# A minibinder for Reinekea protoporphyrinogen IX dehydrogenase

The binder covers a largely hydrophobic helical surface on protoporphyrinogen IX dehydrogenase [quinone] from Reinekea, along with neighbouring loops that carry aromatic and basic side chains.

Target sequence: MKSLIFYATTDGHTKKVAEAIARDWVGEVEVHPFEAFESFVGATDVDTVVIGASIRYGHFNRSVQQVISQYTDWLNDIQSAFFCVNLTARKPGKDDPANSPYVQKFLRATGWMPDQLAIFAGRLAYPQYRFVDKQMIRFIMKITGGCADGKSTIEYTNWGEVKRFSKTISGLNPSHYRPKSVMTQGADLQVS

Starting binder, 64 residues in three helices and their loops: MTYDEALKEVLSALNAFAQGEPVTKEQIRAKYYVLKAAAEREGRTDVDFQENDEPLDGWLDDIF

Backbone model:
């Protein structure tokens, strides 16, 4: 039995986080781009599925939401976890999933109820952005009190939190998994 | 409208623009001023709307 980590990334940082989760993982794990997700649906040799996605401009990629929505029956019948990467999580209290209406709305819209949920601060990497994206991100950073210099690379990620997330999920026992169809989304998303 | 609600409006408009939808400078400007007013009402000190070296129109010209 193996575990799978899928990443949906805008600038490569969600991939970096997924790879870090794999390095700290207890057990057999594979890392794949989210584009490969559908080829694994229904597999019987999978212990745990982790999906990580980034937010840009306050939104997740629409195609990621659509694909997850199609396969919630499978995702809710196995052990699963979700992590979000965004720049807002650099701010105090904004890395708590209970305080993220974006993440809660996303999961509610899909019907997916992951067993573990995390929000990680991302990376501000102005040299990697296309010109118009750079200007929009500069603007957003200015109106949210961040670095708007258009030049810097700043990694806000708390790698200790990423490691703890990996150890927590990979330490769970999939053979005692309960079907999530009987749980309320708000009550059960972050059971310790 | 709270600062957080007004910020979501700005972000949604920028997302629509990034997706190729017809978003105008005037639409962004209107939402920006709602955000600025909300920040002022809430007494926020963690953002700078009035000490900007690049005025709003300069930012919008760079985007549009």
């Amino acid at each position: 039995m193996k575990s799978l980590i899928f990443y949906a990334t805008t600038d490569g940082h969600t991939k970096k986080v997924a790879e870090a989760i794999a390095r700290d993982w207890v057990g057999e794990v594979e890392v794949h781009p989210f584009e490969a997700f559908e080829s694994f649906v229904g597999a019987t040799d999978v212990d745990t599925v982790v999906i990580g996605a980034s937010i840009r401009y306050g939104h997740f990629n629409r195609s990621v939401q659509q694909v997850i929505s199609q396969y919630t029956d499978w995702l809710n019948d196995i052990q699963s976890a979700f992590f979000c990467v965004n720049l807002t999580a650099r701010k105090p209290g904004k890395d708590d999933p209970a305080n993220s209406p974006y993440v809660q709305k996303f999961l509610r819209a899909t019907g997916w109820m992951p067993d573990q949920l995390a929000i990680f601060a991302g990376r501000l990497a102005y040299p990697q952005y296309r010109f118009v994206d750079k200007q929009m991100i500069r603007f957003i950073m200015k109106i949210t009190g961040g670095c708007a210099d258009g030049k810097s690379t700043i990694e806000y990620t708390n790698w200790g939190e990423v490691k703890r997330f990996s150890k927590t999920i990979s330490g769970l026992n999939p053979s005692h998994y309960r079907p999530k169809s009987v749980m309320t989304q708000g009550a059960d998303l972050q059971v310790s | 409208m709270t600062y957080d609600e007004a910020l979501k409006e700005v972000l949604s408009a920028l997302n629509a623009f990034a997706q190729g939808e017809p978003v105008t400078k005037e639409q962004i400007r209107a939402k920006y001023y709602v955000l600025k007013a909300a920040a002022e009402r809430e007494g926020r000190t963690d953002v700078d709307f009035q000490e900007n070296d690049e005025p709003l129109d300069g930012w919008l010209d760079d985007i549009f």

All structures and binding changes here are computed, not measured in the lab. Each design is made from the running best and compared with it, and its edits carry forward only if it ranks higher.

## 1. I28L

Is I28L predicted to be good or bad for binding?

Prediction: Bad. In the binder's second helix, I28 rests against target F139. Leucine is just as large but branches farther from the backbone, which may spoil that fit. The variant cannot be placed reliably, so its contacts are unknown.

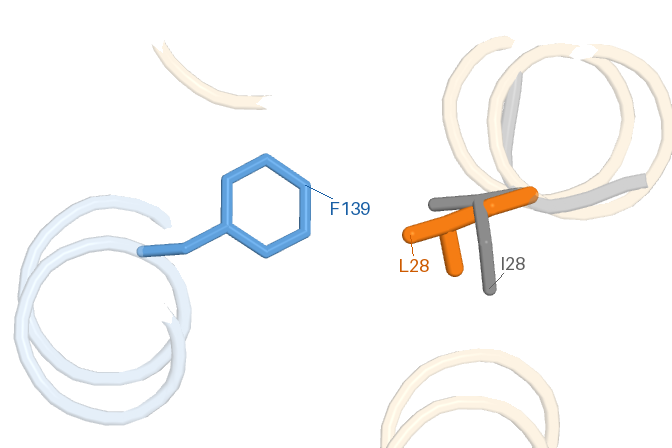
I28L overlaid on the earlier pose beside target F139, with the old side chain gray, the new one orange and target residues blue. Only one of the repeated predictions is pictured each time, with dashes for its possible hydrogen bonds; some don't hold up in repeat predictions, and the text doesn't count them.

## 2. L35H

After L35H, is the binder expected to bind more or less avidly?

Prediction: Far less avidly. Binder L35, in the second helix, lies against target I143. No dependable pose emerges with histidine, whose polar ring is probably a poor partner for this hydrocarbon side chain.

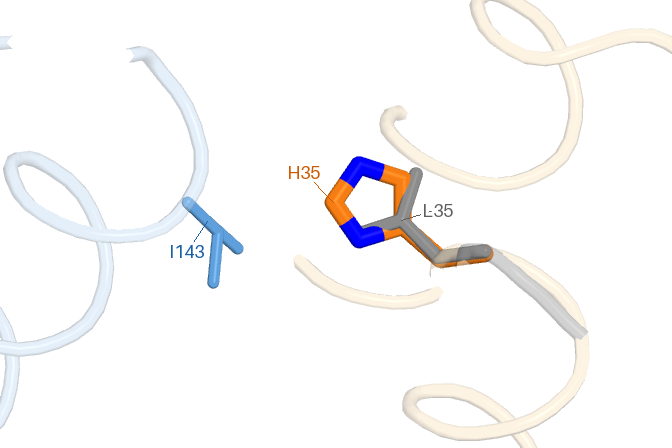
L35H overlaid on the earlier pose beside target I143.

## 3. N15E

Is the N15E variant worth pursuing for binding?

Prediction: No, it is expected to bind worse. Binder N15, in the first helix, meets target loop residues Y57 and H59. Glutamate adds length and charge, either of which may be unwelcome, but the complex is too uncertain to tell.

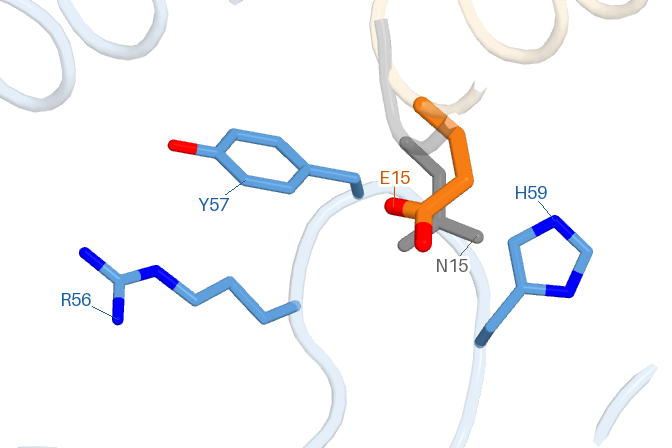
N15E with target R56, Y57 and H59.

## 4. V47R

Would V47R make a stronger or a weaker predicted binder?

Prediction: Weaker, it seems. Binder loop residue V47 sits against target T144. Arginine may be too bulky here, or be repelled by nearby target lysines, though there is no trustworthy pose to confirm either idea.

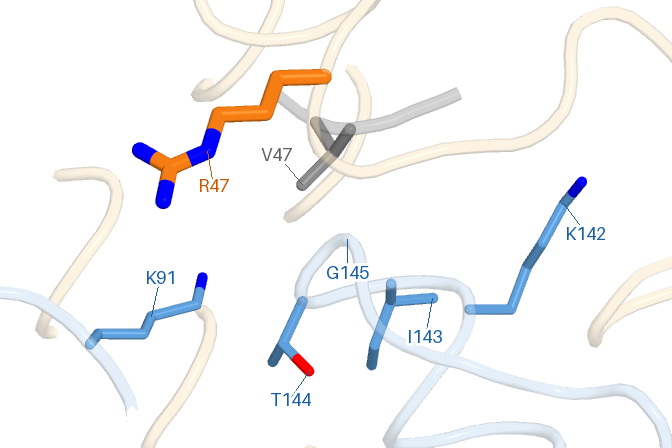
V47R overlaid on the earlier pose among target K91, K142, I143, T144 and G145.

## 5. D4E + F17Y + D62N

Is modelled binding enhanced by D4E + F17Y + D62N?

Prediction: No, diminished. In the binder's first helix, D4 grazes target K94 and F17 contacts target M136; in the third, D62 meets target Q135. The edits respectively lengthen an acid, add a hydroxyl and remove a charge. The new pose is uncertain, and no single edit can be blamed.

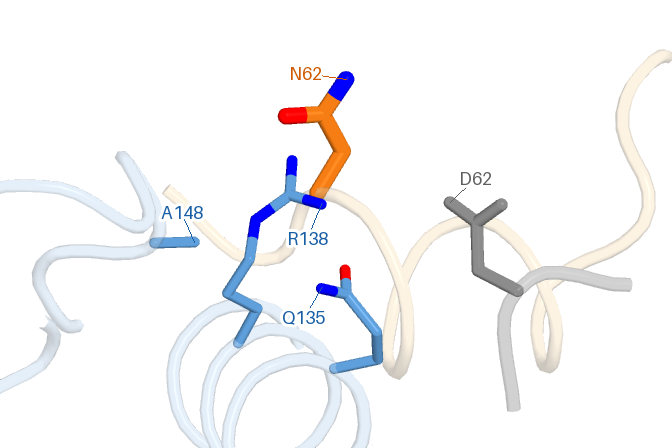
D62N overlaid on the earlier pose near target Q135, R138 and A148.

## 6. K8D

Good or bad for predicted binding: K8D?

Prediction: Good, by a large margin. Binder K8, in the first helix, leans on target Y102. Aspartate keeps that contact and adds a hydrogen bond to the tyrosine, which plausibly explains the gain. Its negative charge may also suit this lysine-bearing surface. K8D carries forward in the new running best.

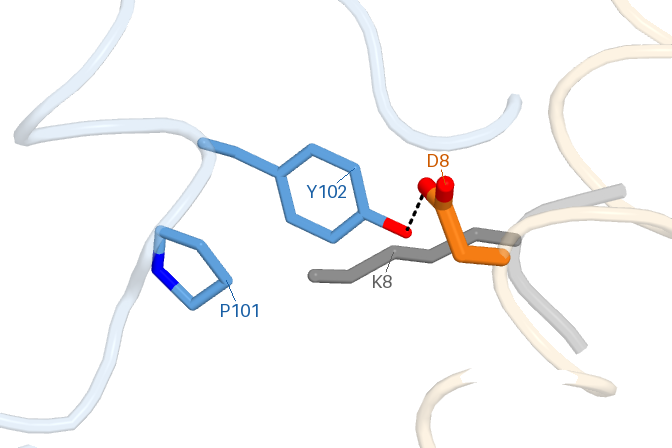
K8D with target P101 and Y102.

## 7. W59G

After W59G, does the modelled binder hold the target more or less avidly?

Prediction: Much less avidly. Binder W59, in the third helix, spreads across target R138, F139 and K142, whereas glycine makes no lasting contact. Binder Q50 also loses a backbone hydrogen bond to target K142, and binder E54 its salt bridge with target R138. The broad ring probably anchors this region, and glycine may loosen the helix too.

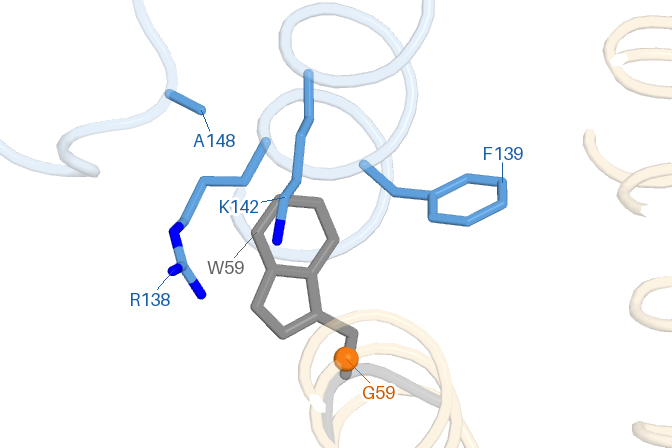
W59G with target R138, F139, K142 and A148.

## 8. S12D + F17Y + I28V

Is S12D + F17Y + I28V worth pursuing for binding?

Prediction: Yes, it is expected to bind better. In the binder's first helix, S12 only brushes target H59, while D12 hydrogen-bonds to it. Binder Y17 touches target M136 more lightly than phenylalanine does, and binder V28, branched like isoleucine, stays against target F139. Elsewhere, binder D8 gains a backbone hydrogen bond to target Y102, and binder L60 reaches target F139.

The added hydrogen bonds may help, but no edit is tested alone. All three join K8D in the running best.

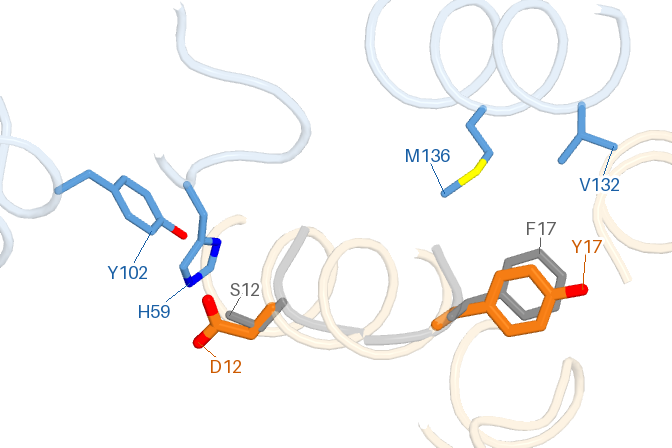
S12D and F17Y with target H59, Y102, V132 and M136.

## 9. L7F + N15D + A18E

Would L7F + N15D + A18E be a stronger or a weaker candidate?

Prediction: Far weaker, it seems. Along the binder's first helix, L7 contacts target I143 and T144, N15 meets target Y57 and H59, and A18 also touches Y57. A bulky ring and two new charges could disturb this face, but the variant has no reliable placement and the effects cannot be separated.

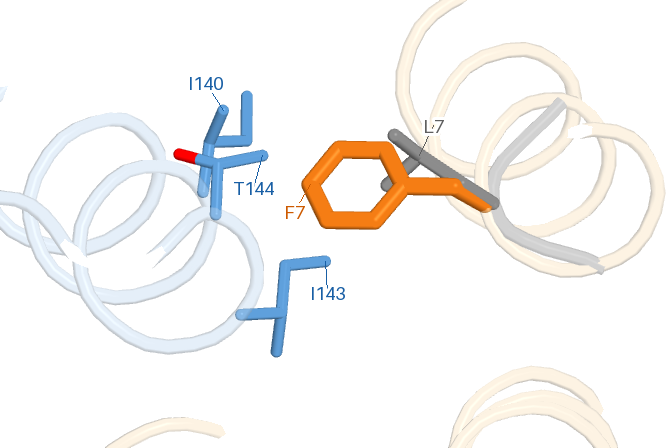
L7F overlaid on the earlier pose beside target I140, I143 and T144.

## 10. L35F

Does L35F enhance computed binding?

Prediction: No, it diminishes it. Phenylalanine keeps the second helix's contact with target I143, and binder N52 gains one with target K142. However, binder L7 and V10 lose touch with I143, and binder Y3 loses its hydrogen bond to that residue's backbone. The larger ring seems to crowd out its neighbours.

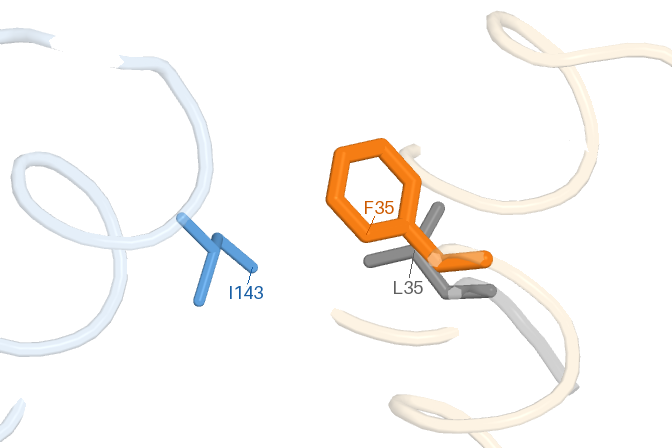
L35F with target I143.

## 11. D62P

Is D62P expected to be good or bad for binding?

Prediction: Good. In the binder's third helix, D62 touches target F131 and Q135, while proline retains only Q135. Binder D48 loses a backbone hydrogen bond to target K142, and binder E54 its salt bridge with target R138. These contacts do not explain the improvement. D62P carries forward in the running best.

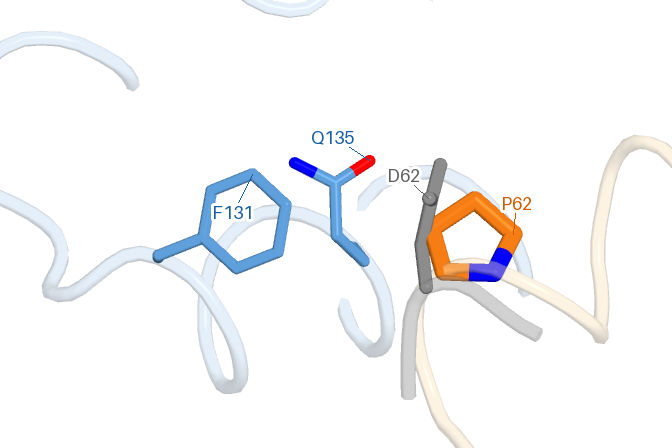
D62P with target F131 and Q135.

## 12. Y33K + R44K + P62D

After Y33K + R44K + P62D, is predicted binding more or less avid?

Prediction: Far less avid. Binder position 33, in the second helix, has no persistent target contact with either side chain. In the binder's loop, R44K ends a close approach to the like-charged target K91. Binder D62 regains target F131, binder L14 meets target M136, and binder D48 forms a salt bridge with target K142. However, binder D8 and D12 both lose hydrogen bonds to target Y102.

Those losses and the removal of the favourable proline may contribute, though each edit's share is unknown.

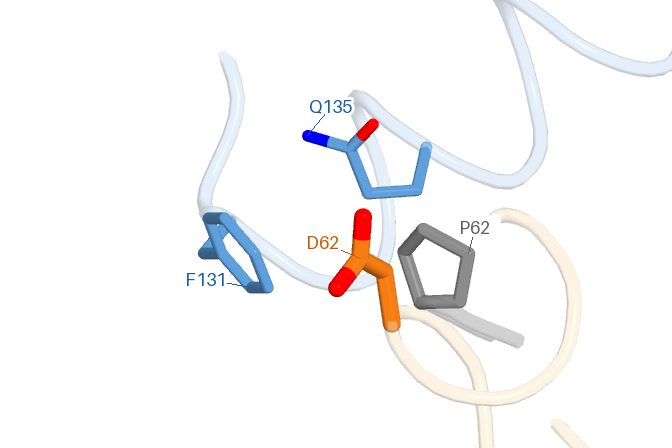
P62D with target F131 and Q135.

## 13. N15E + R44E + L56A

Is N15E + R44E + L56A worth pursuing?

Prediction: No, it is expected to bind much worse. N15E, beside target Y57 and H59, is already unfavourable alone. R44E could ease repulsion from target K91, while L56A trims a third-helix side chain that covers target F139. Without a credible pose, these effects remain conjecture.

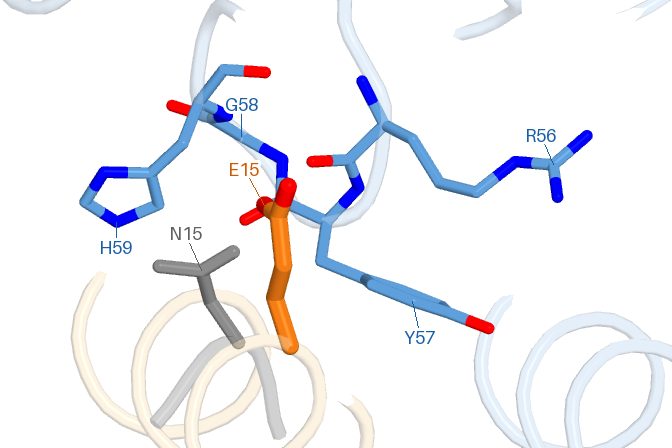
N15E overlaid on the earlier pose near target R56, Y57, G58 and H59.

## 14. N15F

Would N15F give a stronger or a weaker candidate?

Prediction: Weaker, it seems. Phenylalanine keeps target Y57 but trades target H59 for G58 and Y102. Binder L14, Q19 and P62 gain contacts with target M136, H59 and F131, respectively. Binder D8 loses its packing and backbone hydrogen bond with target Y102, and binder D4 its salt bridge with target K94. The ring appears to displace useful first-helix interactions.

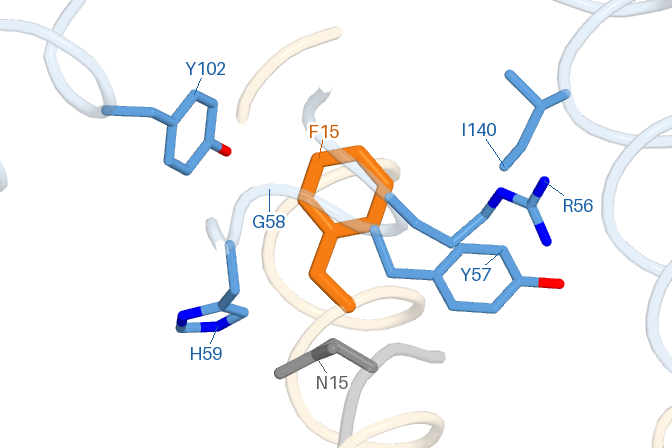
N15F with target R56, Y57, G58, H59, Y102 and I140.

## 15. N15W + W59Q + I63T

Is predicted binding enhanced by N15W + W59Q + I63T?

Prediction: No, greatly diminished. N15W puts a large ring where asparagine meets target Y57 and H59. In the binder's third helix, W59 covers target R138, F139, K142 and A148, and I63 covers target Q135, M136 and F139. Their smaller, polar replacements probably sacrifice hydrophobic contact, but the pose is unresolved and no edit is isolated.

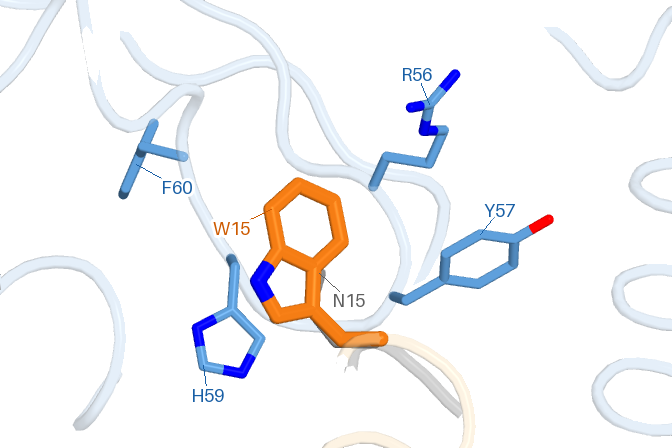
N15W with target R56, Y57, H59 and F60.

## The overall best

Design 11 carries K8D + S12D + F17Y + I28V + D62P. It ranks far above the start, and its interface is predicted with confidence.

Final sequence: MTYDEALDEVLDALNAYAQGEPVTKEQVRAKYYVLKAAAEREGRTDVDFQENDEPLDGWLDPIF

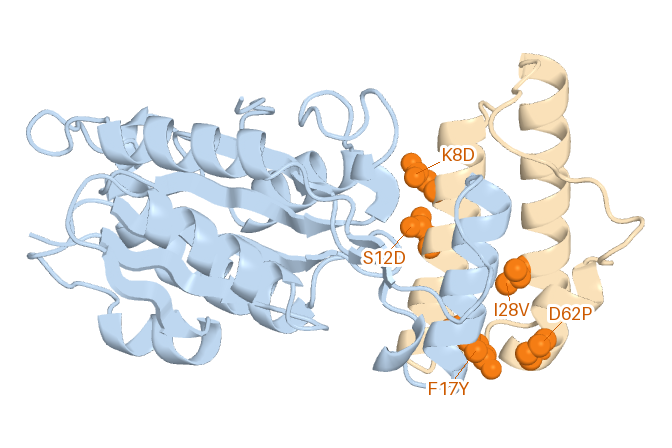
The final complex, with the target pale blue, the binder pale orange and side chains that differ from the start as orange spheres.

## What this target wants

The predictions favour hydrophobic cover over target F139, I140 and I143. Binder L7, V10, L11, L14, V28, Y32, L35, F49, L56, W59, L60 and I63 supply it, with single edits supporting leucine at 35 and a large ring at 59. Position 28 seems to suit isoleucine or valine.

Beside that patch, they favour short polar side chains: binder D8 at target Y102, binder N15 at target Y57 and H59, and possibly binder D12 at H59 and Y102. Proline is preferred to aspartate at binder position 62, for unclear reasons.

In the binder, the predictions argue against leucine at 28, rings at 35, acidic or bulky residues at 15, arginine at 47 and glycine at 59.